Researcher: A leucine on a strand, with isoleucines and asparagines nearby, marks this site on a bacterial SH3 domain from Anaerostipes hadrus.

The target is: MKATVCNCEKLCVRANPSKDSNVLTIIDVDTVLECELGESTDWCSITKINGIPAIGYCMSRYLKTDESNNRKEVKHG

The starting nanobody is: QVQLVETGGGLVQPGGSLRLSCTASGFTFSLEAMTWYRQAPGKQRELVAVISNDGGSTNYTDSVRGRFTISRDNTKNMVYLQMNSLKPEDTAVYYCNVQGRDSWGQGTQVTVSS

The two are predicted to dock like this:
């Protein structure tokens, strides 16, 4: 799913879904990424950052997802 | 200004080995994980390996796992890729970068052919 960094100026992308794991990179607010919610709903597994293949985890609370934004390009008749 | 210089590529026979090097500048190298990518002609760039900022965590794409080893030396601002048991499918230009950055070096050509 597509997601956008929100509710923070900078967000850590980590090696594992844990606050204690190594930081792989730091991304800014409004960065677009592709990710999947894992078994834990607190962490998303990243597959792309800015359209470029990537790996890592970030906290879901700092993402707004396409599902929340993918409403309603509803067509009328 | 971010600068990335990849070296160590060459022509090698299947089953051979190469060691790639990357020198990085223009950012705080010791705070960033480093990633090797590769791109074959007409194909999308793909992630090969990643190493955390302190070297404590690594990960690899499945096709290279067990054959390639990523490492780094933060005192020299360098990241390395040891490539063993090379196959023709490993032929590509190899690039290093930080994940999510769209500023690339020239890369280094690896050609695996008999």
């Amino acid at each position: 799913m597509k997601a956008t960094v929100c509710n923070c100026e900078k967000l850590c992308v980590r090696a594992n879904p844990s606050k204690d794991s190594n930081v792989l990179t730091i991304i800014d607010v409004d960065t677009v990424l592709e990710c999947e919610l894992g078994e834990s709903t607190d962490w998303c597994s990243i597959t792309k950052i800015n359209g470029i293949p990537a790996i890592g985890y970030c906290m879901s609370r700092y993402l707004k997802t396409d599902e929340s934004n993918n409403r309603k390009e509803v067509k009328h008749g | 200004q971010v600068q990335l210089v990849e070296t160590g590529g060459g022509l090698v026979q299947p089953g051979g080995s190469l060691r790639l090097s990357c020198t990085a500048s223009g950012f705080t190298f010791s705070l960033e994980a480093m990633t090797w990518y590769r791109q074959a002609p007409g194909k999308q760039r793909e992630l090969v390996a990643v190493i955390s900022n302190d070297g404590g965590s690594t990960n690899y794409t499945d096709s290279v796992r067990g054959r390639f080893t990523i490492s780094r030396d933060n005192t020299k601002n360098m990241v390395y890729l040891q490539m063993n048991s090379l196959k023709p499918e490993d032929t590509a230009v190899y690039y290093c970068n930080v994940q999510g950055r769209d500023s690339w070096g020239q890369g280094t050509q690896v050609t695996v052919s008999s």

Modeller: All structures and binding effects here are computed, not measured. Numbering is sequential along each chain, not by antibody convention. Substitutions are in the binder, and the residues they contact are the target's. Each candidate is compared with the template, the best design so far.

Researcher: In CDR3, Gln99 touches Ala54 and Ile55 and hydrogen-bonds to Ile55's backbone; Gly100 makes little contact. Briefly, what do glutamine 99 to tyrosine and glycine 100 to valine do?

Modeller: They improve predicted binding and enter the template. Tyr99 keeps the backbone bond and reaches Val13, Leu24, Thr25 and Ile49, while Val100 meets Ile49 and Ile52. Covering this largely nonpolar surface probably outweighs the framework's lost contacts with Ile52.

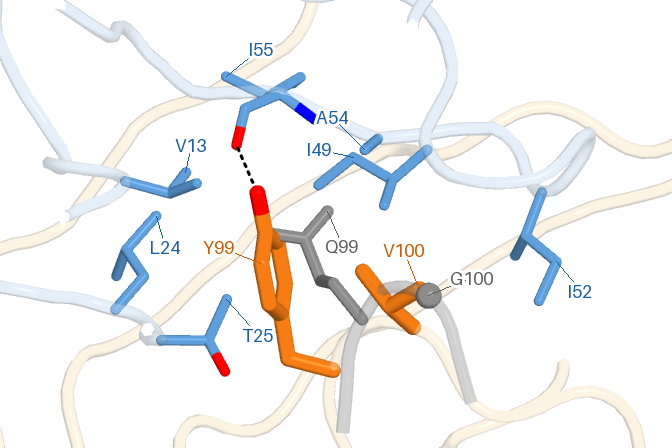
Glutamine 99 to tyrosine and glycine 100 to valine near Leu24, Ile49 and Ile55, with old side chains gray, new ones orange and target residues blue. Only one of the repeated predictions is pictured each time, with dashes for its possible hydrogen bonds; the discussion ignores those that don't recur across predictions.

Researcher: Ala33 in CDR1 rests on Leu24, and Val100 on Ile49 and Ile52. Is alanine 33 to serine with valine 100 to serine harmful?

Modeller: No, it is predicted to be neutral, so the template stays. Ser33 bonds to Leu24's backbone, while Ser100 loses Ile52. The effects may cancel.

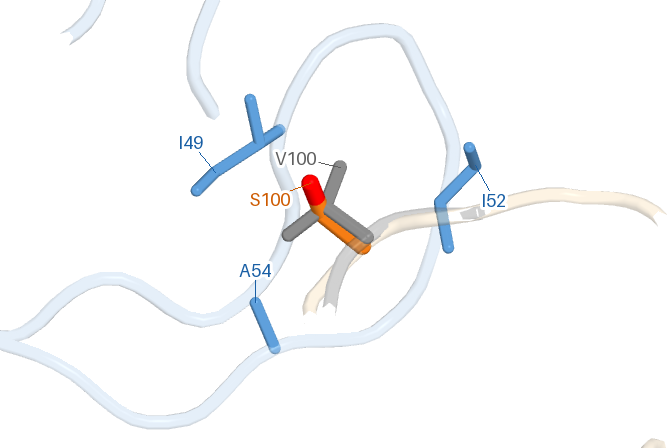
Valine 100 to serine beside target Ile49 and Ile52.

Researcher: In CDR2, Val50 touches Leu24 and Ile55, and Ser57 bonds to Asn22. Is binding gained or reduced with valine 50 to threonine and serine 57 to aspartate?

Modeller: Gained, in the prediction, and both carry forward. Thr50 keeps only Leu24, but Asp57 touches Ala15 and hydrogen-bonds to Asn16 and Asn22. A carboxylate plausibly suits these amide donors, though neither substitution is isolated.

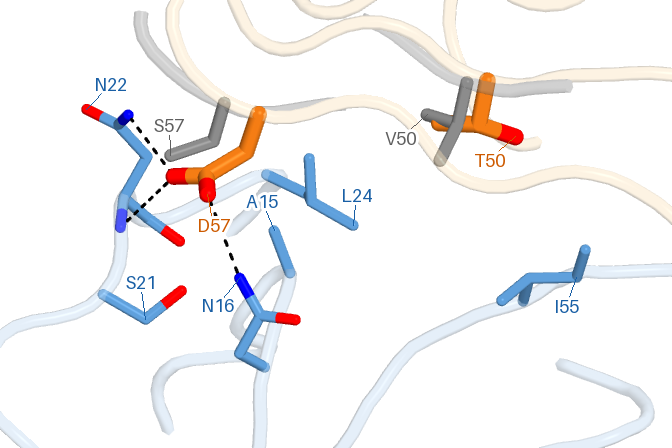
Valine 50 to threonine and serine 57 to aspartate near target Asn16, Asn22 and Leu24.

Researcher: Asp57 now bridges those asparagines. Would aspartate 57 to glutamate give me a better binder?

Modeller: No, an equivalent one is expected, and Asp57 stays. Glu57 keeps the contacts and adds Ser21, suggesting that either carboxylate length fits.

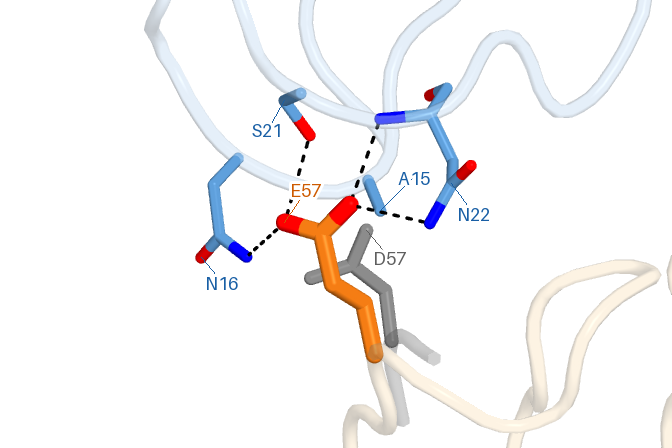
Aspartate 57 to glutamate beside target Asn16, Ser21 and Asn22.

Researcher: Asn59 in CDR2 bonds to Ala15's backbone and touches Ile55; Val100 covers Ile49 and Ile52. Your verdict on asparagine 59 to isoleucine with valine 100 to arginine?

Modeller: Strongly detrimental, as modelled. No reliable pose emerges, so contacts cannot explain it. Arginine's charge may sit poorly between isoleucines, or branched Ile59 may fit badly.

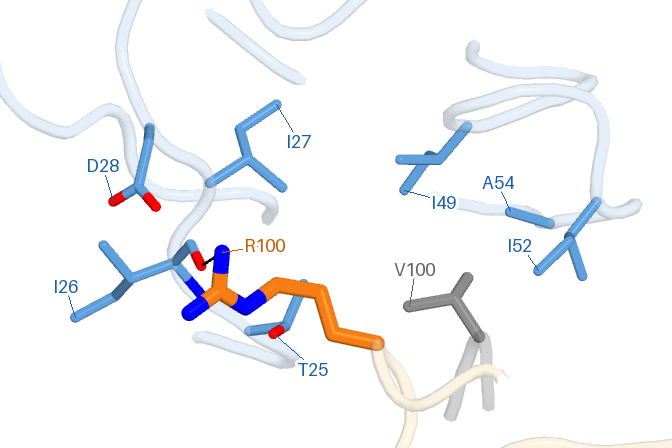
Valine 100 to arginine near target Asp28, Ile49 and Ile52.

Researcher: Asp54 in CDR2 bonds to Asn22, and Asp102 in CDR3 touches Ile52. How do aspartate 54 to tyrosine and aspartate 102 to threonine affect binding?

Modeller: They greatly impair predicted binding. Thr102 still touches Ile52, while Tyr54 finds no lasting partner. The lost Asn22 bond is a plausible cause, although both substitutions also remove a charge.

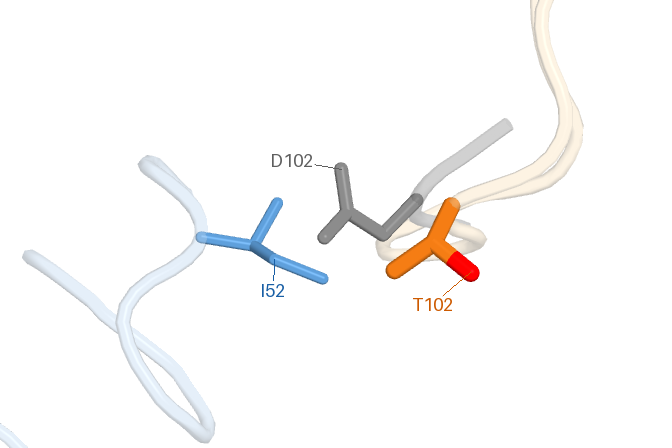
Aspartate 102 to threonine beside target Ile52.

Researcher: Asp57 holds both asparagines, and Tyr99 bonds to Ile55's backbone. Is aspartate 57 to serine with tyrosine 99 to phenylalanine likely to be harmful?

Modeller: Yes, a large loss is predicted. Ser57 reaches only Asn22. Phe99 preserves the ring's packing but, lacking the hydroxyl, loses the backbone bond. Either loss could matter.

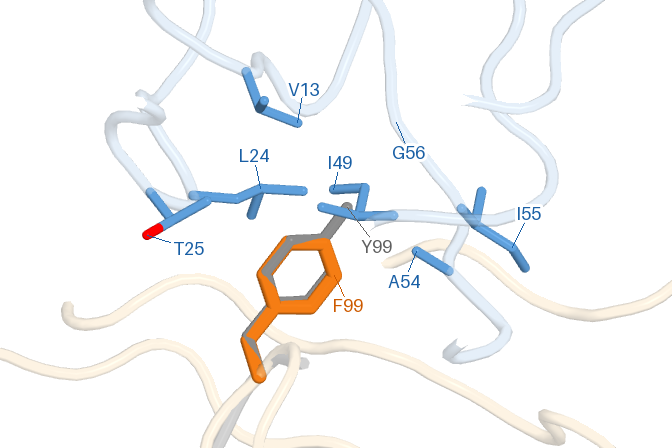
Tyrosine 99 to phenylalanine among target Val13, Leu24 and Ile55.

Researcher: Asn59 contacts Ala15's backbone and Ile55. Is binding gained or reduced with asparagine 59 to methionine?

Modeller: A gain is predicted, and Met59 joins the template. It gives up the hydrogen bond and lies across Ala15, Leu24 and Ile55. A flexible nonpolar chain probably suits this patch better than an amide.

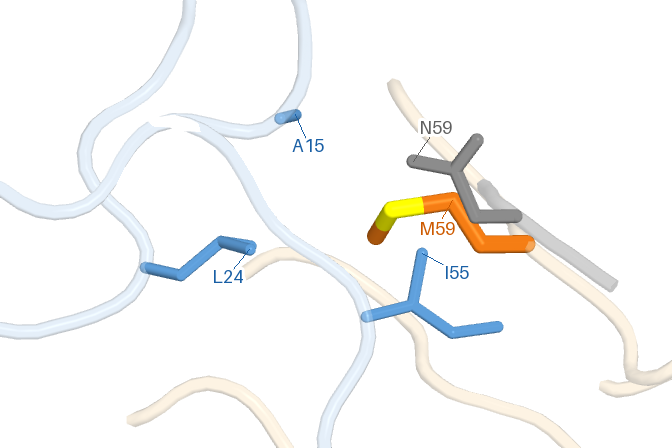
Asparagine 59 to methionine beside target Ala15, Leu24 and Ile55.

Researcher: Ser52 in CDR2 touches Asn22, and Asp57 bonds to both asparagines. Would serine 52 to aspartate with aspartate 57 to serine make a better binder?

Modeller: No, a worse one is expected. Asp52 bonds to Asn22, but Ser57 only grazes Ala15 and Asn16. The relocated carboxylate apparently cannot replace the bridge.

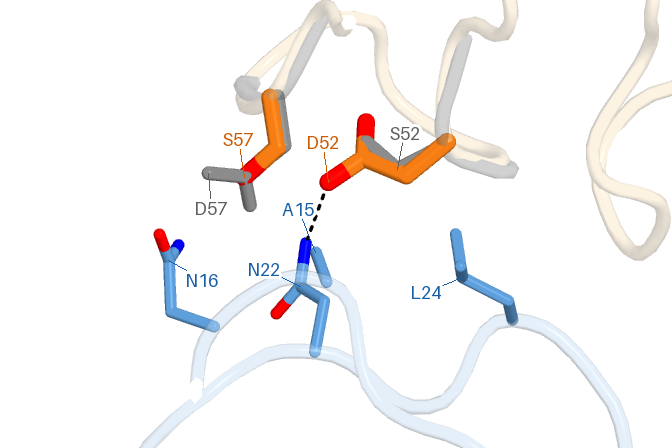
Serine 52 to aspartate and aspartate 57 to serine near target Asn16 and Asn22.

Researcher: Ser52 sits against Asn22, and Met59 spans Ala15, Leu24 and Ile55. Your verdict on serine 52 to asparagine with methionine 59 to valine?

Modeller: Highly detrimental, by prediction. Asn52 still touches Asn22, but Val59 misses Leu24. Valine may be too short, though Asn52 could contribute.

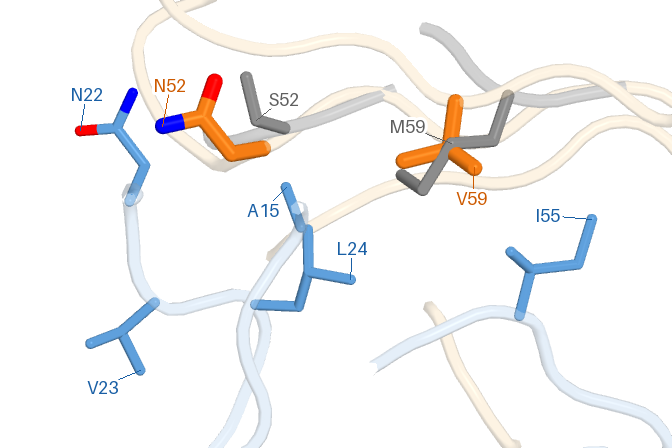
Serine 52 to asparagine and methionine 59 to valine near target Asn22, Leu24 and Ile55.

Researcher: With Met59 present, Asp57 still bonds to the asparagines and Tyr99 to Ile55. What do aspartate 57 to serine and tyrosine 99 to phenylalanine do now?

Modeller: They again sharply impair predicted binding. Ser57 merely touches Asn22, and Phe99 lacks the backbone bond. Methionine's packing seemingly cannot compensate.

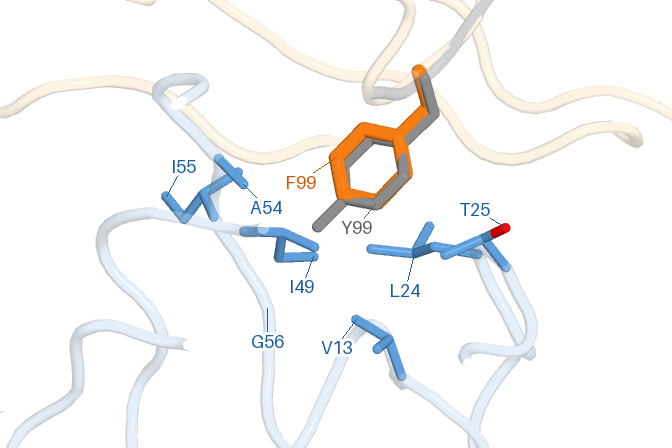
Tyrosine 99 to phenylalanine near target Thr25, Ala54 and Ile55.

Researcher: Asp57 links Asn16 and Asn22, while Val100 meets Ile49 and Ile52. Is aspartate 57 to serine with valine 100 to glycine harmful?

Modeller: Yes, severely so in the model. Ser57 bonds only to Asn22, and Gly100 hardly reaches the isoleucines, probably weakening both ends of the interface.

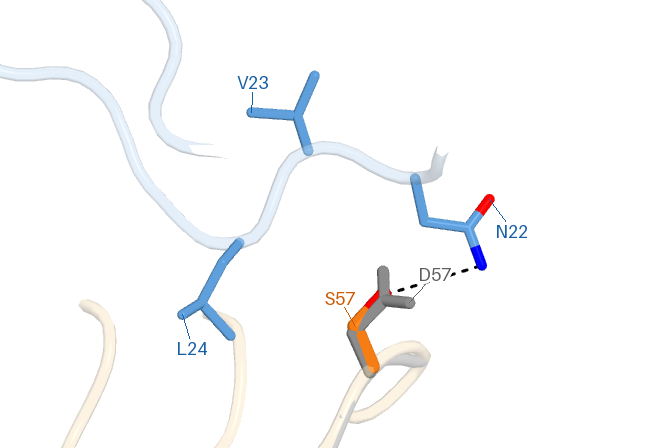
Aspartate 57 to serine near target Asn22 and Leu24, with the old binder laid onto the new pose.

Researcher: Met59 and Tyr99 both contact Leu24 and Ile55. Is binding gained or reduced with methionine 59 to asparagine and tyrosine 99 to phenylalanine?

Modeller: Greatly reduced, as computed. Asn59 regains its Ala15 bond but leaves Leu24, and Phe99 loses the Ile55 bond. The drop exceeds methionine's earlier gain, suggesting that the hydroxyl matters too.

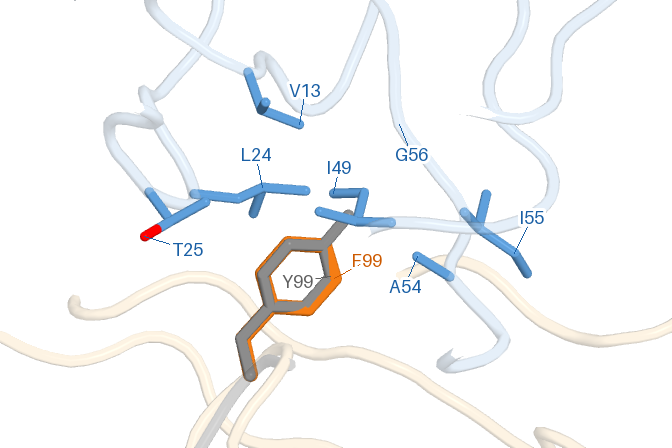
Tyrosine 99 to phenylalanine beside target Leu24 and Ile55.

Researcher: Asp54 bonds to Asn22, and Tyr99 covers Val13, Leu24, Thr25 and Ala54. Your verdict on aspartate 54 to serine with tyrosine 99 to isoleucine?

Modeller: Predicted to be very detrimental. There is no dependable pose to explain why, but isoleucine offers neither tyrosine's reach nor its hydroxyl.

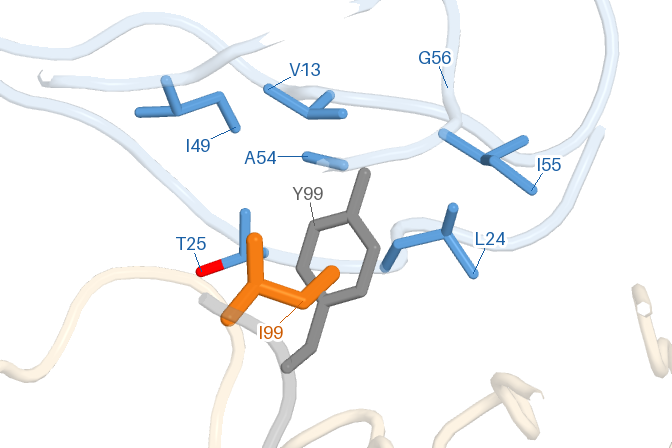
Tyrosine 99 to isoleucine among target Val13, Leu24 and Thr25.

Researcher: Tyr99 covers that same patch, and Asp57 bridges the asparagines. Would aspartate 57 to asparagine with tyrosine 99 to isoleucine give a better binder?

Modeller: No, a far worse one is expected, and its placement is uncertain. The shared Ile99 is a suspect, though losing the charge at 57 may also count.

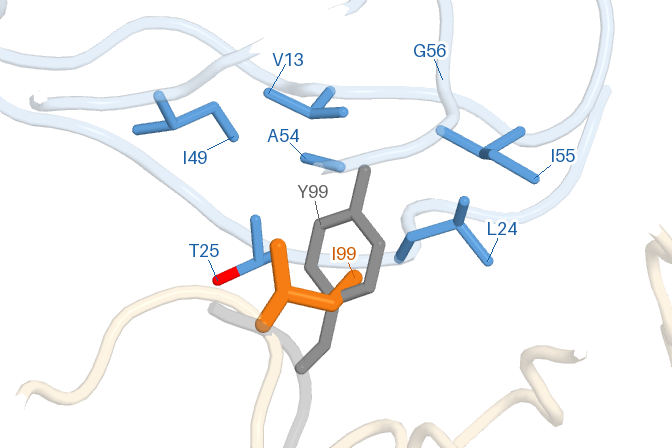
Tyrosine 99 to isoleucine near target Ala54 and Ile55.

Researcher: Gly56 in CDR2 just brushes Asn22. Briefly, glycine 56 to serine and binding?

Modeller: No appreciable effect is predicted, so the template stands. Ser56 adds a hydrogen bond to Asn22, which may only repay the cost of displacing water.

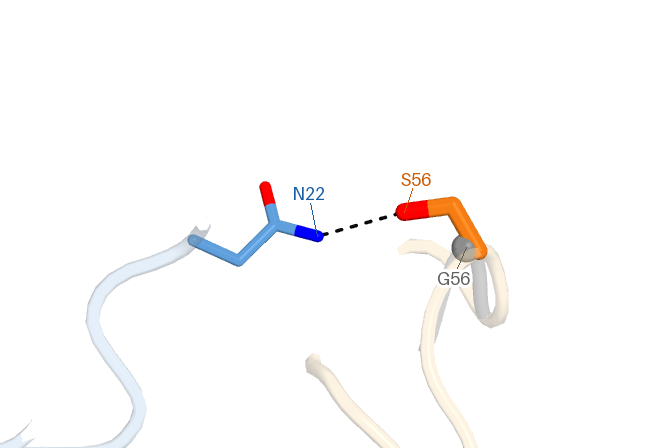
Glycine 56 to serine beside target Asn22.

Researcher: Tyr99 lies against Leu24 and its neighbours, while Arg101 scarcely meets Ile52. Is tyrosine 99 to isoleucine with arginine 101 to glutamine harmful?

Modeller: Yes, very harmful in the prediction, with no trustworthy pose to interpret. Ile99 fares badly with every partner substitution, which implicates it without isolating it.

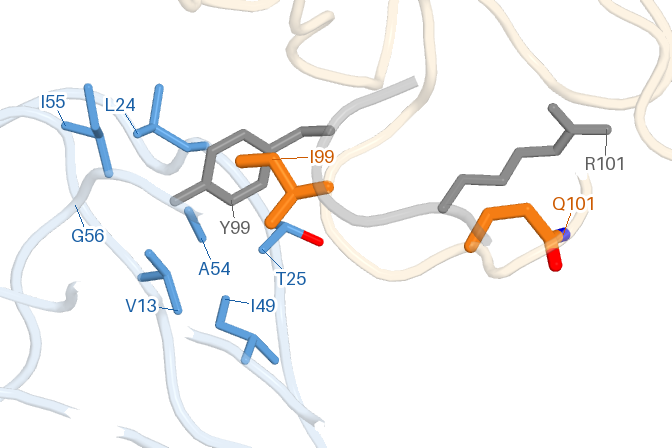
Tyrosine 99 to isoleucine and arginine 101 to glutamine near target Leu24, Ile49 and Ile55.

Researcher: Which candidate is best overall?

Modeller: The one carrying Thr50, Asp57, Met59, Tyr99 and Val100. Its predicted binding is far better than the starting design's, with moderate confidence in the interface.

Its sequence is: QVQLVETGGGLVQPGGSLRLSCTASGFTFSLEAMTWYRQAPGKQRELVATISNDGGDTMYTDSVRGRFTISRDNTKNMVYLQMNSLKPEDTAVYYCNVYVRDSWGQGTQVTVSS

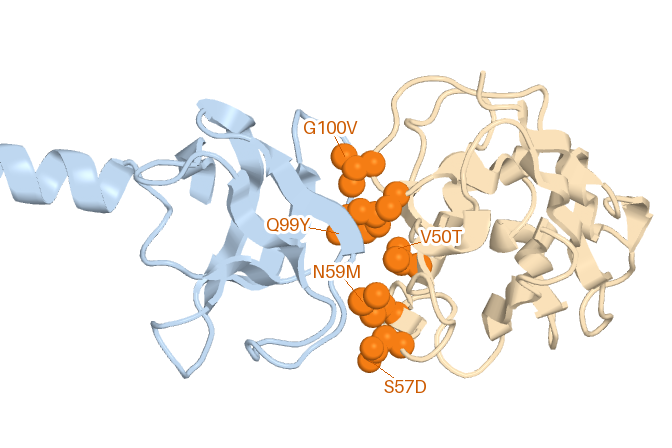
The final complex, with the target pale blue, the binder pale orange and side chains that differ from the start as orange spheres.

Researcher: What does this target want from a binder?

Modeller: The predictions favor nonpolar cover around target Leu24 and the isoleucines. In the binder, that means a long, flexible methionine at 59, the only gain isolated by a single substitution, and tyrosine at 99 for both ring packing and a backbone bond. Valine suits 100, though serine is tolerated alongside Ser33. Framework Tyr37 and Leu47 cover the target's Ile52 to Ile55 loop, while binder Ala33 meets Leu24 and Asp102 meets Ile52.

Facing target Asn16 and Asn22, they favor carboxylates: aspartate or glutamate at 57, with Asp54 retained. Extra hydrogen bonds there bring no clear predicted benefit.

On the evidence of paired substitutions, avoid phenylalanine or isoleucine at 99, serine at 57, valine or isoleucine at 59, arginine or glycine at 100, and replacing Asp54.